The site on this target, a pyridoxamine 5'-phosphate oxidase family protein from an unclassified Microbacterium, poses a problem of mixed chemistry. Small alanine and threonine side chains lie among glutamates, aspartates and arginines, so a binder has to cover nonpolar surface while accommodating charges of both signs.

Target sequence: MIEVLGEEECLARLATSTVGRIGHVEDGRVEIIPVNYRIDGRDLYLRTREDGILSGLPDEPDIAFEVDHIEGLEGSGWSVLLGGRVERLEPGEGQSIDAAAHVRPWAGGERTLWFRFVIERISGRSVRRSNA

The starting design is a 78-residue minibinder: HSPFSYASDLTEEFIKELFGKLKSPYAEKAYKAGLKAKKEGKDIQEFMQIVYQAMEGNLPSFLEFYRVFRAFEKENSQ

Modelled complex:
């Protein structure tokens, strides 16, 4: 059974994970990149490498972000998809979030950028398997 | 805007009141896990993950907790 999630349910589920996936278009191709994130209400924060492929995200008009959870062999789970844009945080803001939230870069590296994901669209679904 | 960045920002009395409002059968297990997360200095999102896991991934229970937690955040925000 597939159920459509309301916004509050989606935000609650985003609070249960710290890794998601950015979807964006690079040179006419769709790219999907894992990133570490934190969420505070509707404020979603991403951390990525300064010299990485995502450094240009603030220049892009439409970015996707996805988080999911899958129960192993049972196939039950949920997914949340966000659409919107990305803003680069000022250095002081990023340092405050890092110190408070202990966000770690997914791929590692010496320097990182902090982004705020501005949520313009939010959708989610859940799938449950019946044992009966 | 949340006033809480770490589970240690939550007092034990706050945690007791928060989980005491829950009707979920997982409330006691989640309460104990939440106290442990506070003692361990977990950040608030790790605290949320720990509560969710203590609720055995029961989404209705976690949503109840999430709603109560968000209400407490508003009461502690200016």
């Amino acid at each position: 059974m597939i159920e459509v999630l309301g916004e509050e349910e989606c935000l609650a589920r985003l609070a249960t994970s710290t890794v998601g996936r950015i979807g964006h278009v690079e040179d006419g191709r769709v790219e999907i990149i894992p990133v570490n994130y934190r969420i505070d209400g509707r404020d979603l924060y991403l951390r990525t490498r300064e010299d990485g492929i995502l450094s240009g995200l603030p220049d892009e008009p439409d970015i996707a972000f996805e988080v999911d959870h899958i129960e192993g062999l049972e196939g039950s789970g949920w997914s949340v998809l966000l659409g919107g844009r990305v803003e680069r945080l000022e250095p002081g803001e990023g340092q405050s979030i890092d110190a408070a939230a202990h966000v770690r870069p997914w791929a590692g590296g010496e320097r990182t950028l902090w982004f705020r994901f501005v949520i313009e669209r939010i959708s989610g679904r859940s799938v449950r398997r019946s044992n009966a | 805007h949340s006033p809480f960045s770490y589970a240690s920002d939550l007092t034990e009395e706050f945690i007791k009141e928060l989980f005491g409002k829950l009707k979920s059968p997982y409330a006691e297990k989640a309460y104990k896990a939440g106290l442990k997360a506070k003692k361990e200095g977990k950040d608030i999102q790790e605290f949320m993950q720990i509560v969710y896991q203590a609720m055995e991934g029961n989404l209705p229970s976690f949503l109840e907790f999430y709603r109560v937690f968000r209400a407490f955040e508003k009461e502690n925000s200016q």

All structures and binding changes described here are computed, and none is measured in the lab. The binder meets the target through its N-terminal loop, helix 3 with the loop before it, and helix 4. Each variant makes one substitution in the working design, meaning the best so far, and is compared with it. A substitution is carried forward only where stated.

The first variant is Y6->R, in the N-terminal loop, where the tyrosine hydrogen-bonds to the backbone of target A99 and rests against target H102. When it is applied, contact with the target should strengthen greatly, and R6 joins the working design. The arginine hydrogen-bonds to H102 and the pose shifts, bringing binder P3 onto target I97 and binder F4 onto target R38 and Y45. Binder Q45 loses its hold on target L14 and A15. The gain probably owes much to this reseating of the loop.

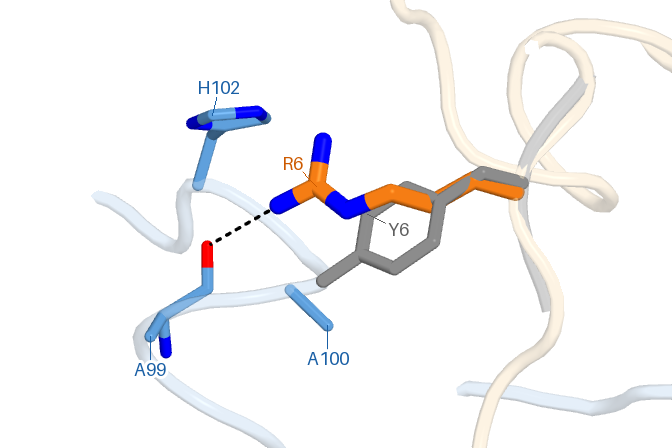
Y6->R near target A99, A100 and H102, with the old binder laid onto the new pose, the old side chain gray, the new one orange and target residues blue. Dashes in these pictures mark polar contacts in a single prediction; the description keeps to bonds found in a majority of the models.

R67->D reverses a charge on helix 4, where the arginine lies against target E8 and forms a salt bridge with it. The predicted effect on binding is negative. The aspartate finds no lasting partner, and binder L63 slips off target E9. A carboxylate is probably a poor neighbor for these glutamates.

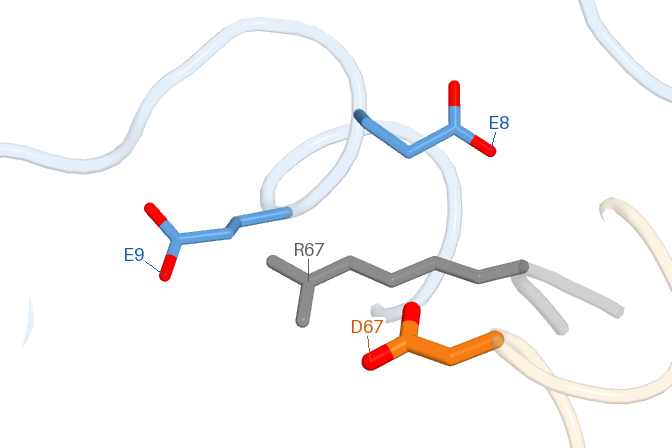
R67->D beside target E8 and E9.

P3->I replaces a loop proline that sits against target Y45, S96 and I97. With it, the modelled binder holds the target less firmly. Isoleucine keeps Y45 and I97 but loses S96, and binder I44 leaves target D40. The rigid proline ring may help set the path of the loop.

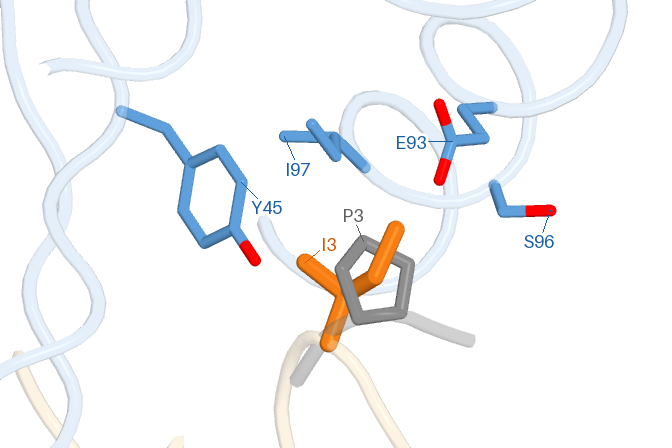
P3->I with target Y45, E93, S96 and I97.

Q45->R alters helix 3, where the glutamine hydrogen-bonds to the backbone of target S17 and I39, and both touches and hydrogen-bonds to target R38. Binding after this substitution is predicted to be much reduced. The arginine touches R38 and I39 but makes none of those hydrogen bonds. Their loss, along with a positive charge placed beside R38, is the likely cost.

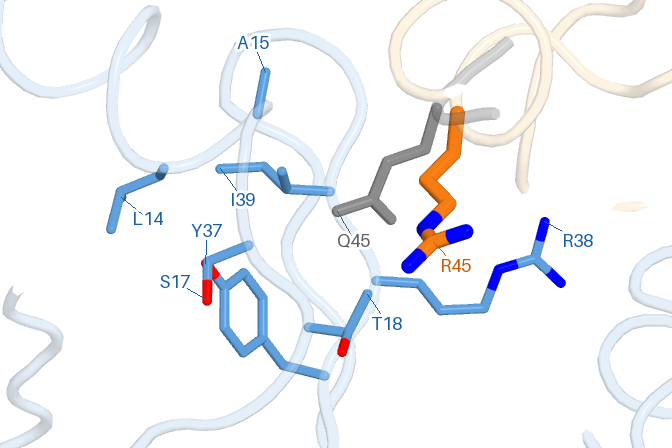
Q45->R among target S17, R38 and I39.

L63->F puts an aromatic ring on helix 4 in place of a leucine that contacts target E9. When it is applied, contact with the target should weaken. The ring settles on target A12 and R13 instead, and binder R67 loses its salt bridge with target E8. A wholly nonpolar ring may sit poorly beside the glutamates.

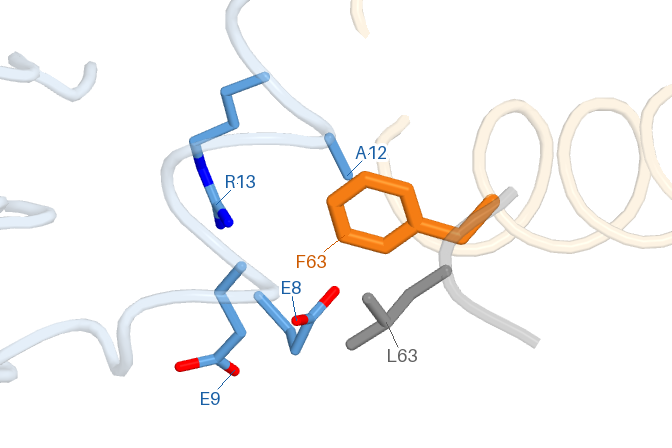
L63->F near target E8, E9, A12 and R13.

R70->N removes a helix 4 arginine that forms a salt bridge with target D40. The computed effect on binding is strongly negative. The binder can no longer be placed reliably, so there are no new contacts to read. Asparagine is short and neutral, and presumably cannot replace the ion pair.

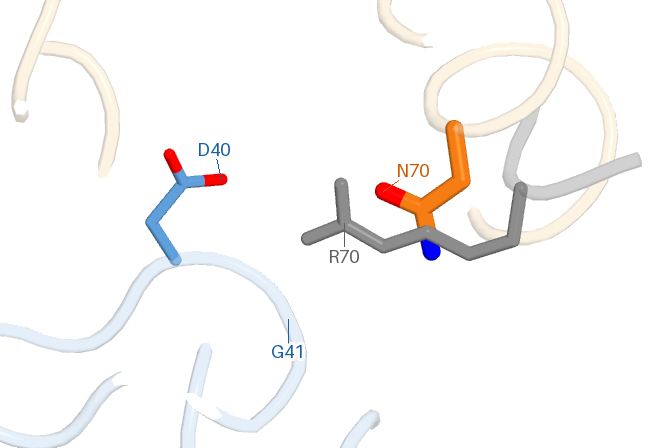
R70->N near target D40 and G41.

S2->V changes a loop serine that only grazes target S96 and A100. With it, the binder is expected to hold the target less firmly. Valine makes no consistent contact, and binder P3 comes off target I97. The branched side chain may disturb the loop, though the contacts offer little explanation.

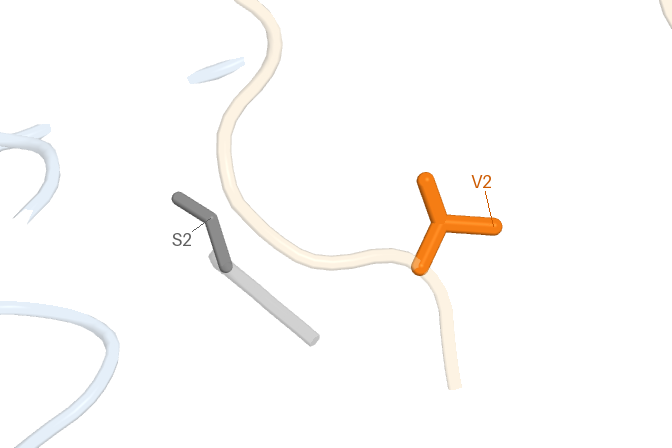
S2->V, with the old binder laid onto the new pose and no target residue close enough to draw.

F4->R replaces a loop phenylalanine nestled among target R38, I39, D40, Y45, I97 and A100. Predicted binding after this substitution is reduced. Arginine retains only A100, and binder Q45 loses its hydrogen bond to R38. Even with D40 nearby, this hollow seems to suit a flat hydrophobic ring better than a positive charge.

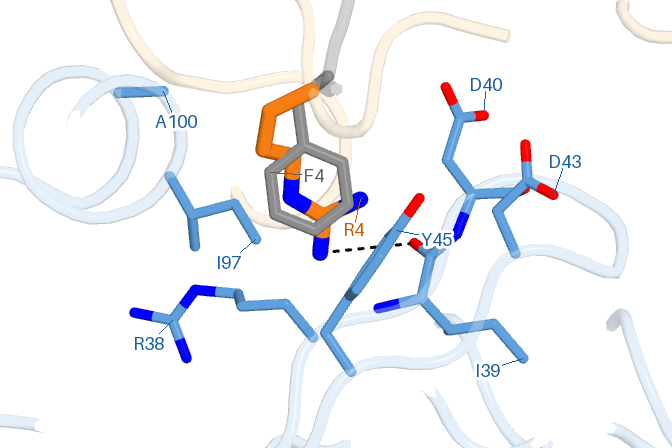
F4->R among target R38, D40, Y45, I97 and A100.

L63->Y returns to the helix 4 leucine that touches target E9. When it is applied, contact with the target should strengthen, and Y63 enters the working design. Tyrosine spans target E8, E9 and A12, while binder R67 stops packing on E8 and binder F4 leaves target Y45. Since phenylalanine does worse than leucine here, the hydroxyl is probably what lets a large ring suit this acidic patch.

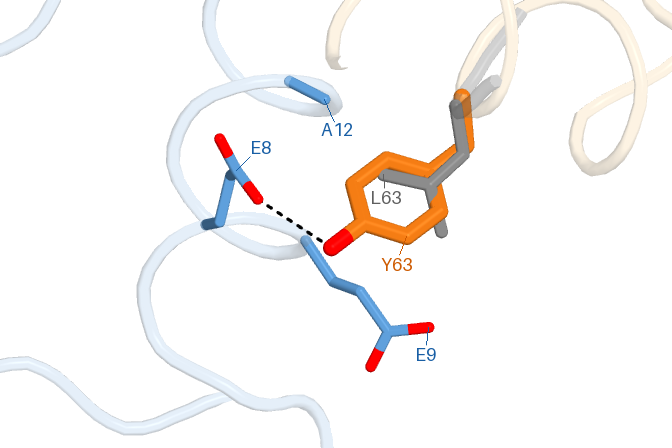
L63->Y with target E8, E9 and A12.

Y66->L shrinks a helix 4 tyrosine that covers target E8, L11 and A12. The predicted effect on binding is strongly negative. No dependable pose emerges. Leucine is hydrophobic too, but probably lacks the reach and broad face needed to cover this part of the target helix.

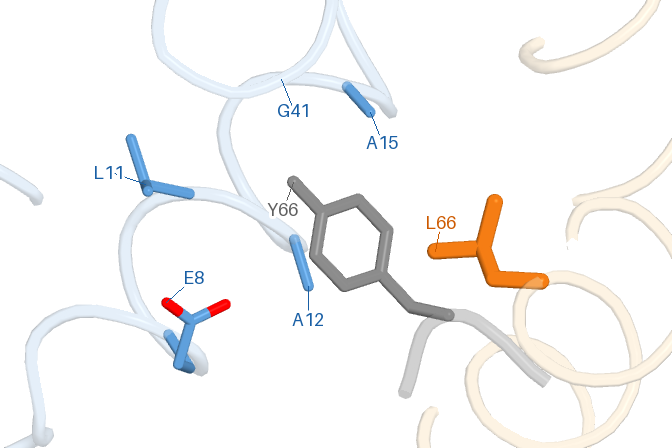
Y66->L near target E8, L11 and A12.

R70->Q puts an amide longer than asparagine in place of the arginine that lies against target D40 and pairs with its charge. With it, the modelled binder holds the target far less firmly. Again the pose is too uncertain to interpret. Both neutral amides fare badly, which suggests that the position needs arginine's charge, its length, or both.

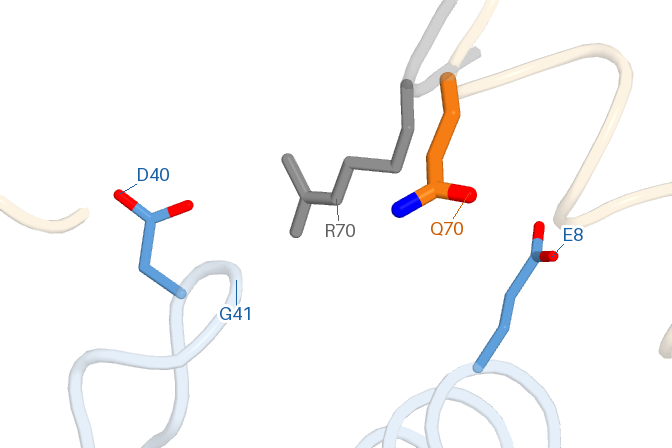
R70->Q near target E8, D40 and G41.

Y66->F takes only the hydroxyl from the tyrosine on target E8, L11 and A12. Binding after this substitution is expected to be reduced. The ring keeps L11 and A12 but loses E8, and binder R70 switches its salt bridge from target D40 to E8. The loss is milder than with leucine, suggesting that the ring does much of the work and the hydroxyl adds to it.

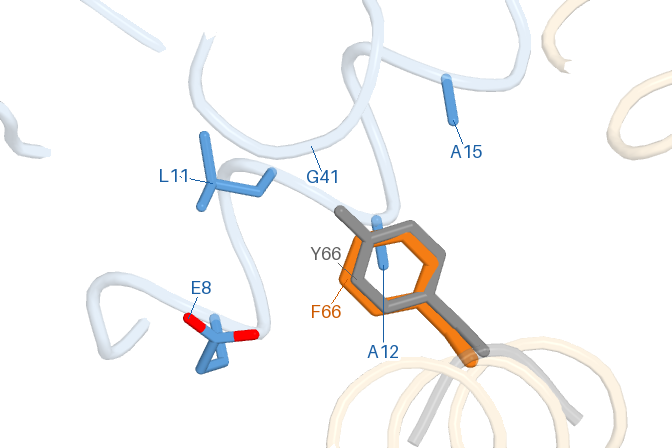
Y66->F near target E8, L11 and A12.

Y63->D puts a small acid in place of the tyrosine spanning target E8, E9 and A12. When it is applied, contact with the target should weaken sharply. Aspartate forms a salt bridge with target R13 but sits close to the like charge of E9 and gives up the ring's packing. The new ion pair apparently cannot offset those costs.

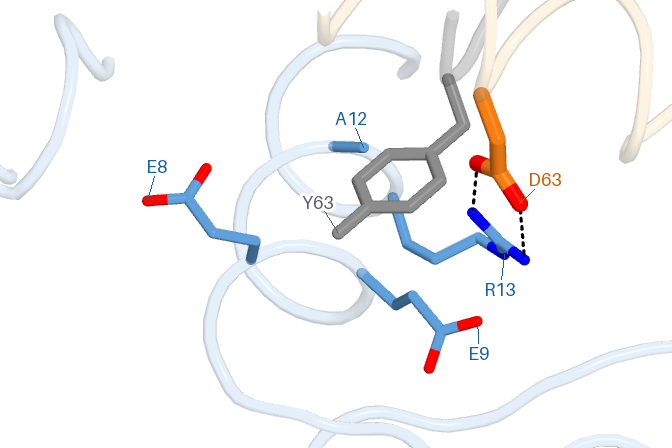
Y63->D among target E8, E9, A12 and R13.

Y63->H offers a smaller polar ring for the same tyrosine on target E8, E9 and A12. The computed effect on binding is strongly negative. Histidine hydrogen-bonds to E8 and touches both glutamates but misses A12, while binder Q49 loses its bond to the backbone of target S17. Tyrosine's size and polar tip may be needed together, though the contacts do not fully explain so large a drop.

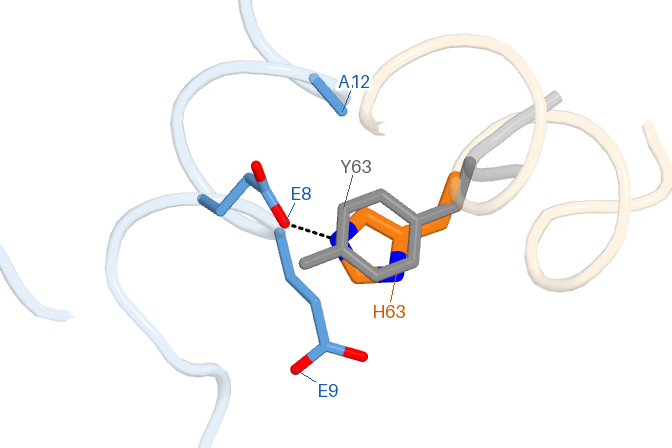
Y63->H with target E8, E9 and A12.

Q45->H replaces the helix 3 glutamine that hydrogen-bonds to target R38 and to the backbone of target S17 and I39. With it, the binder is predicted to hold the target more firmly, and H45 becomes part of the working design. Histidine keeps those bonds, adds one to the backbone of target A15, and nestles against target A15, T18, Y37, R38 and I39. Its compact ring can donate and accept hydrogen bonds while neutral, which probably lets it fill the pocket without repelling R38.

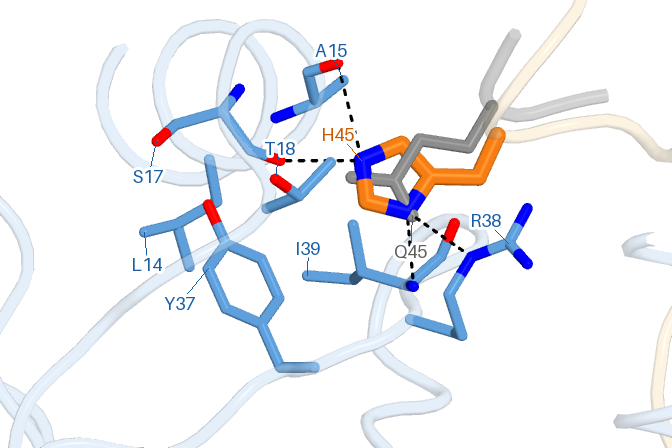
Q45->H among target A15, S17, T18, Y37, R38 and I39.

L59->F enlarges a helix 4 leucine that leans on target R13. Predicted binding after this substitution is essentially unchanged, and L59 stays. The ring also reaches target E9, A12 and T16, and binder Y63 gains a hydrogen bond to the backbone of E9. The contacts do not show why this wider coverage brings no benefit.

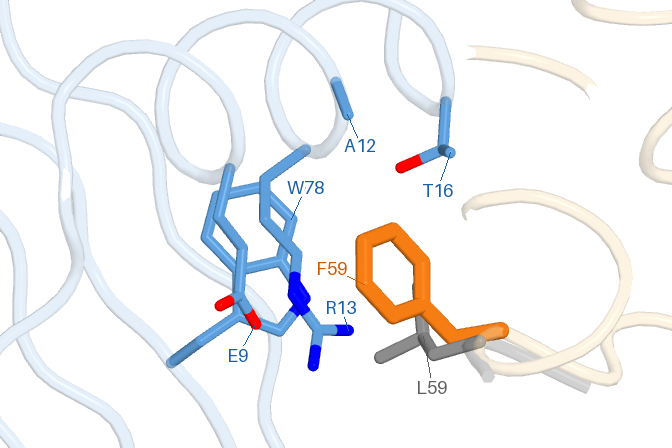
L59->F near target E9, A12, R13 and T16.

Q53->R adds a charge at a helix 3 position that has no persistent contact with the target. When it is applied, the hold on the target should remain about the same, and Q53 stays. Arginine finds no partner either, so the position probably lies outside the interface.

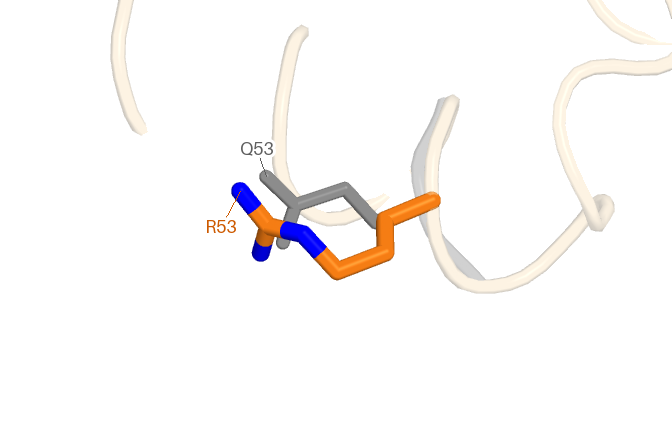
Q53->R, with no target residue close enough to draw.

Q49->R replaces a helix 3 glutamine that hydrogen-bonds to the backbone of target A15 and T16 and touches target T16 and S17. The predicted effect on binding is neutral, and Q49 stays. Arginine keeps its contacts with T16 and picks up target T18 while losing A15 and S17, apparently an even trade.

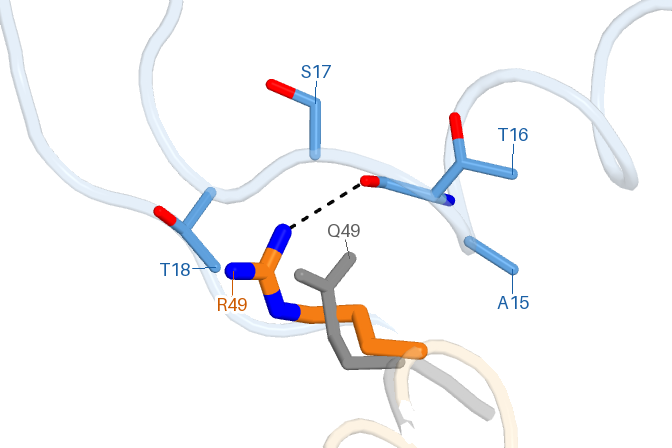
Q49->R beside target A15, T16, S17 and T18.

The best design overall carries Y6->R, L63->Y and Q45->H. Its interface is modelled with confidence, and it is predicted to bind far better than the starting design.

Final sequence: HSPFSRASDLTEEFIKELFGKLKSPYAEKAYKAGLKAKKEGKDIHEFMQIVYQAMEGNLPSFYEFYRVFRAFEKENSQ

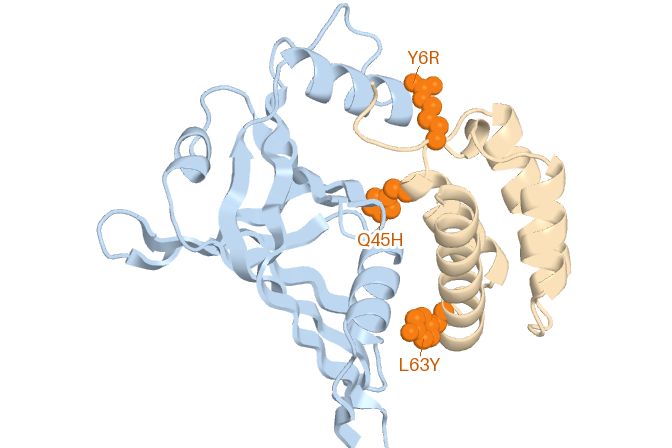
The final complex, with the target pale blue, the binder pale orange and side chains that differ from the start as orange spheres.

Against this target, the predictions favor tyrosines at binder positions 63 and 66, laying polar-tipped rings across target E8, E9, L11 and A12. They favor arginine at binder 70 to pair with target D40, and histidine at binder 45 to meet the exposed backbone of target A15, S17 and I39. In the binder's N-terminal loop, the preferred residues are S2, P3 against target I97, F4 beside target R38 and Y45, and R6, which ends up against target A100. Binder positions 49, 53 and 59 tolerate the changes tried without a predicted gain.

The predictions argue against acids at binder 63 or 67, near the target's glutamates, and against arginine at binder 4 or 45, near target R38. They also disfavor neutral amides at binder 70, and smaller or hydroxyl-free replacements for the tyrosines at 63 and 66.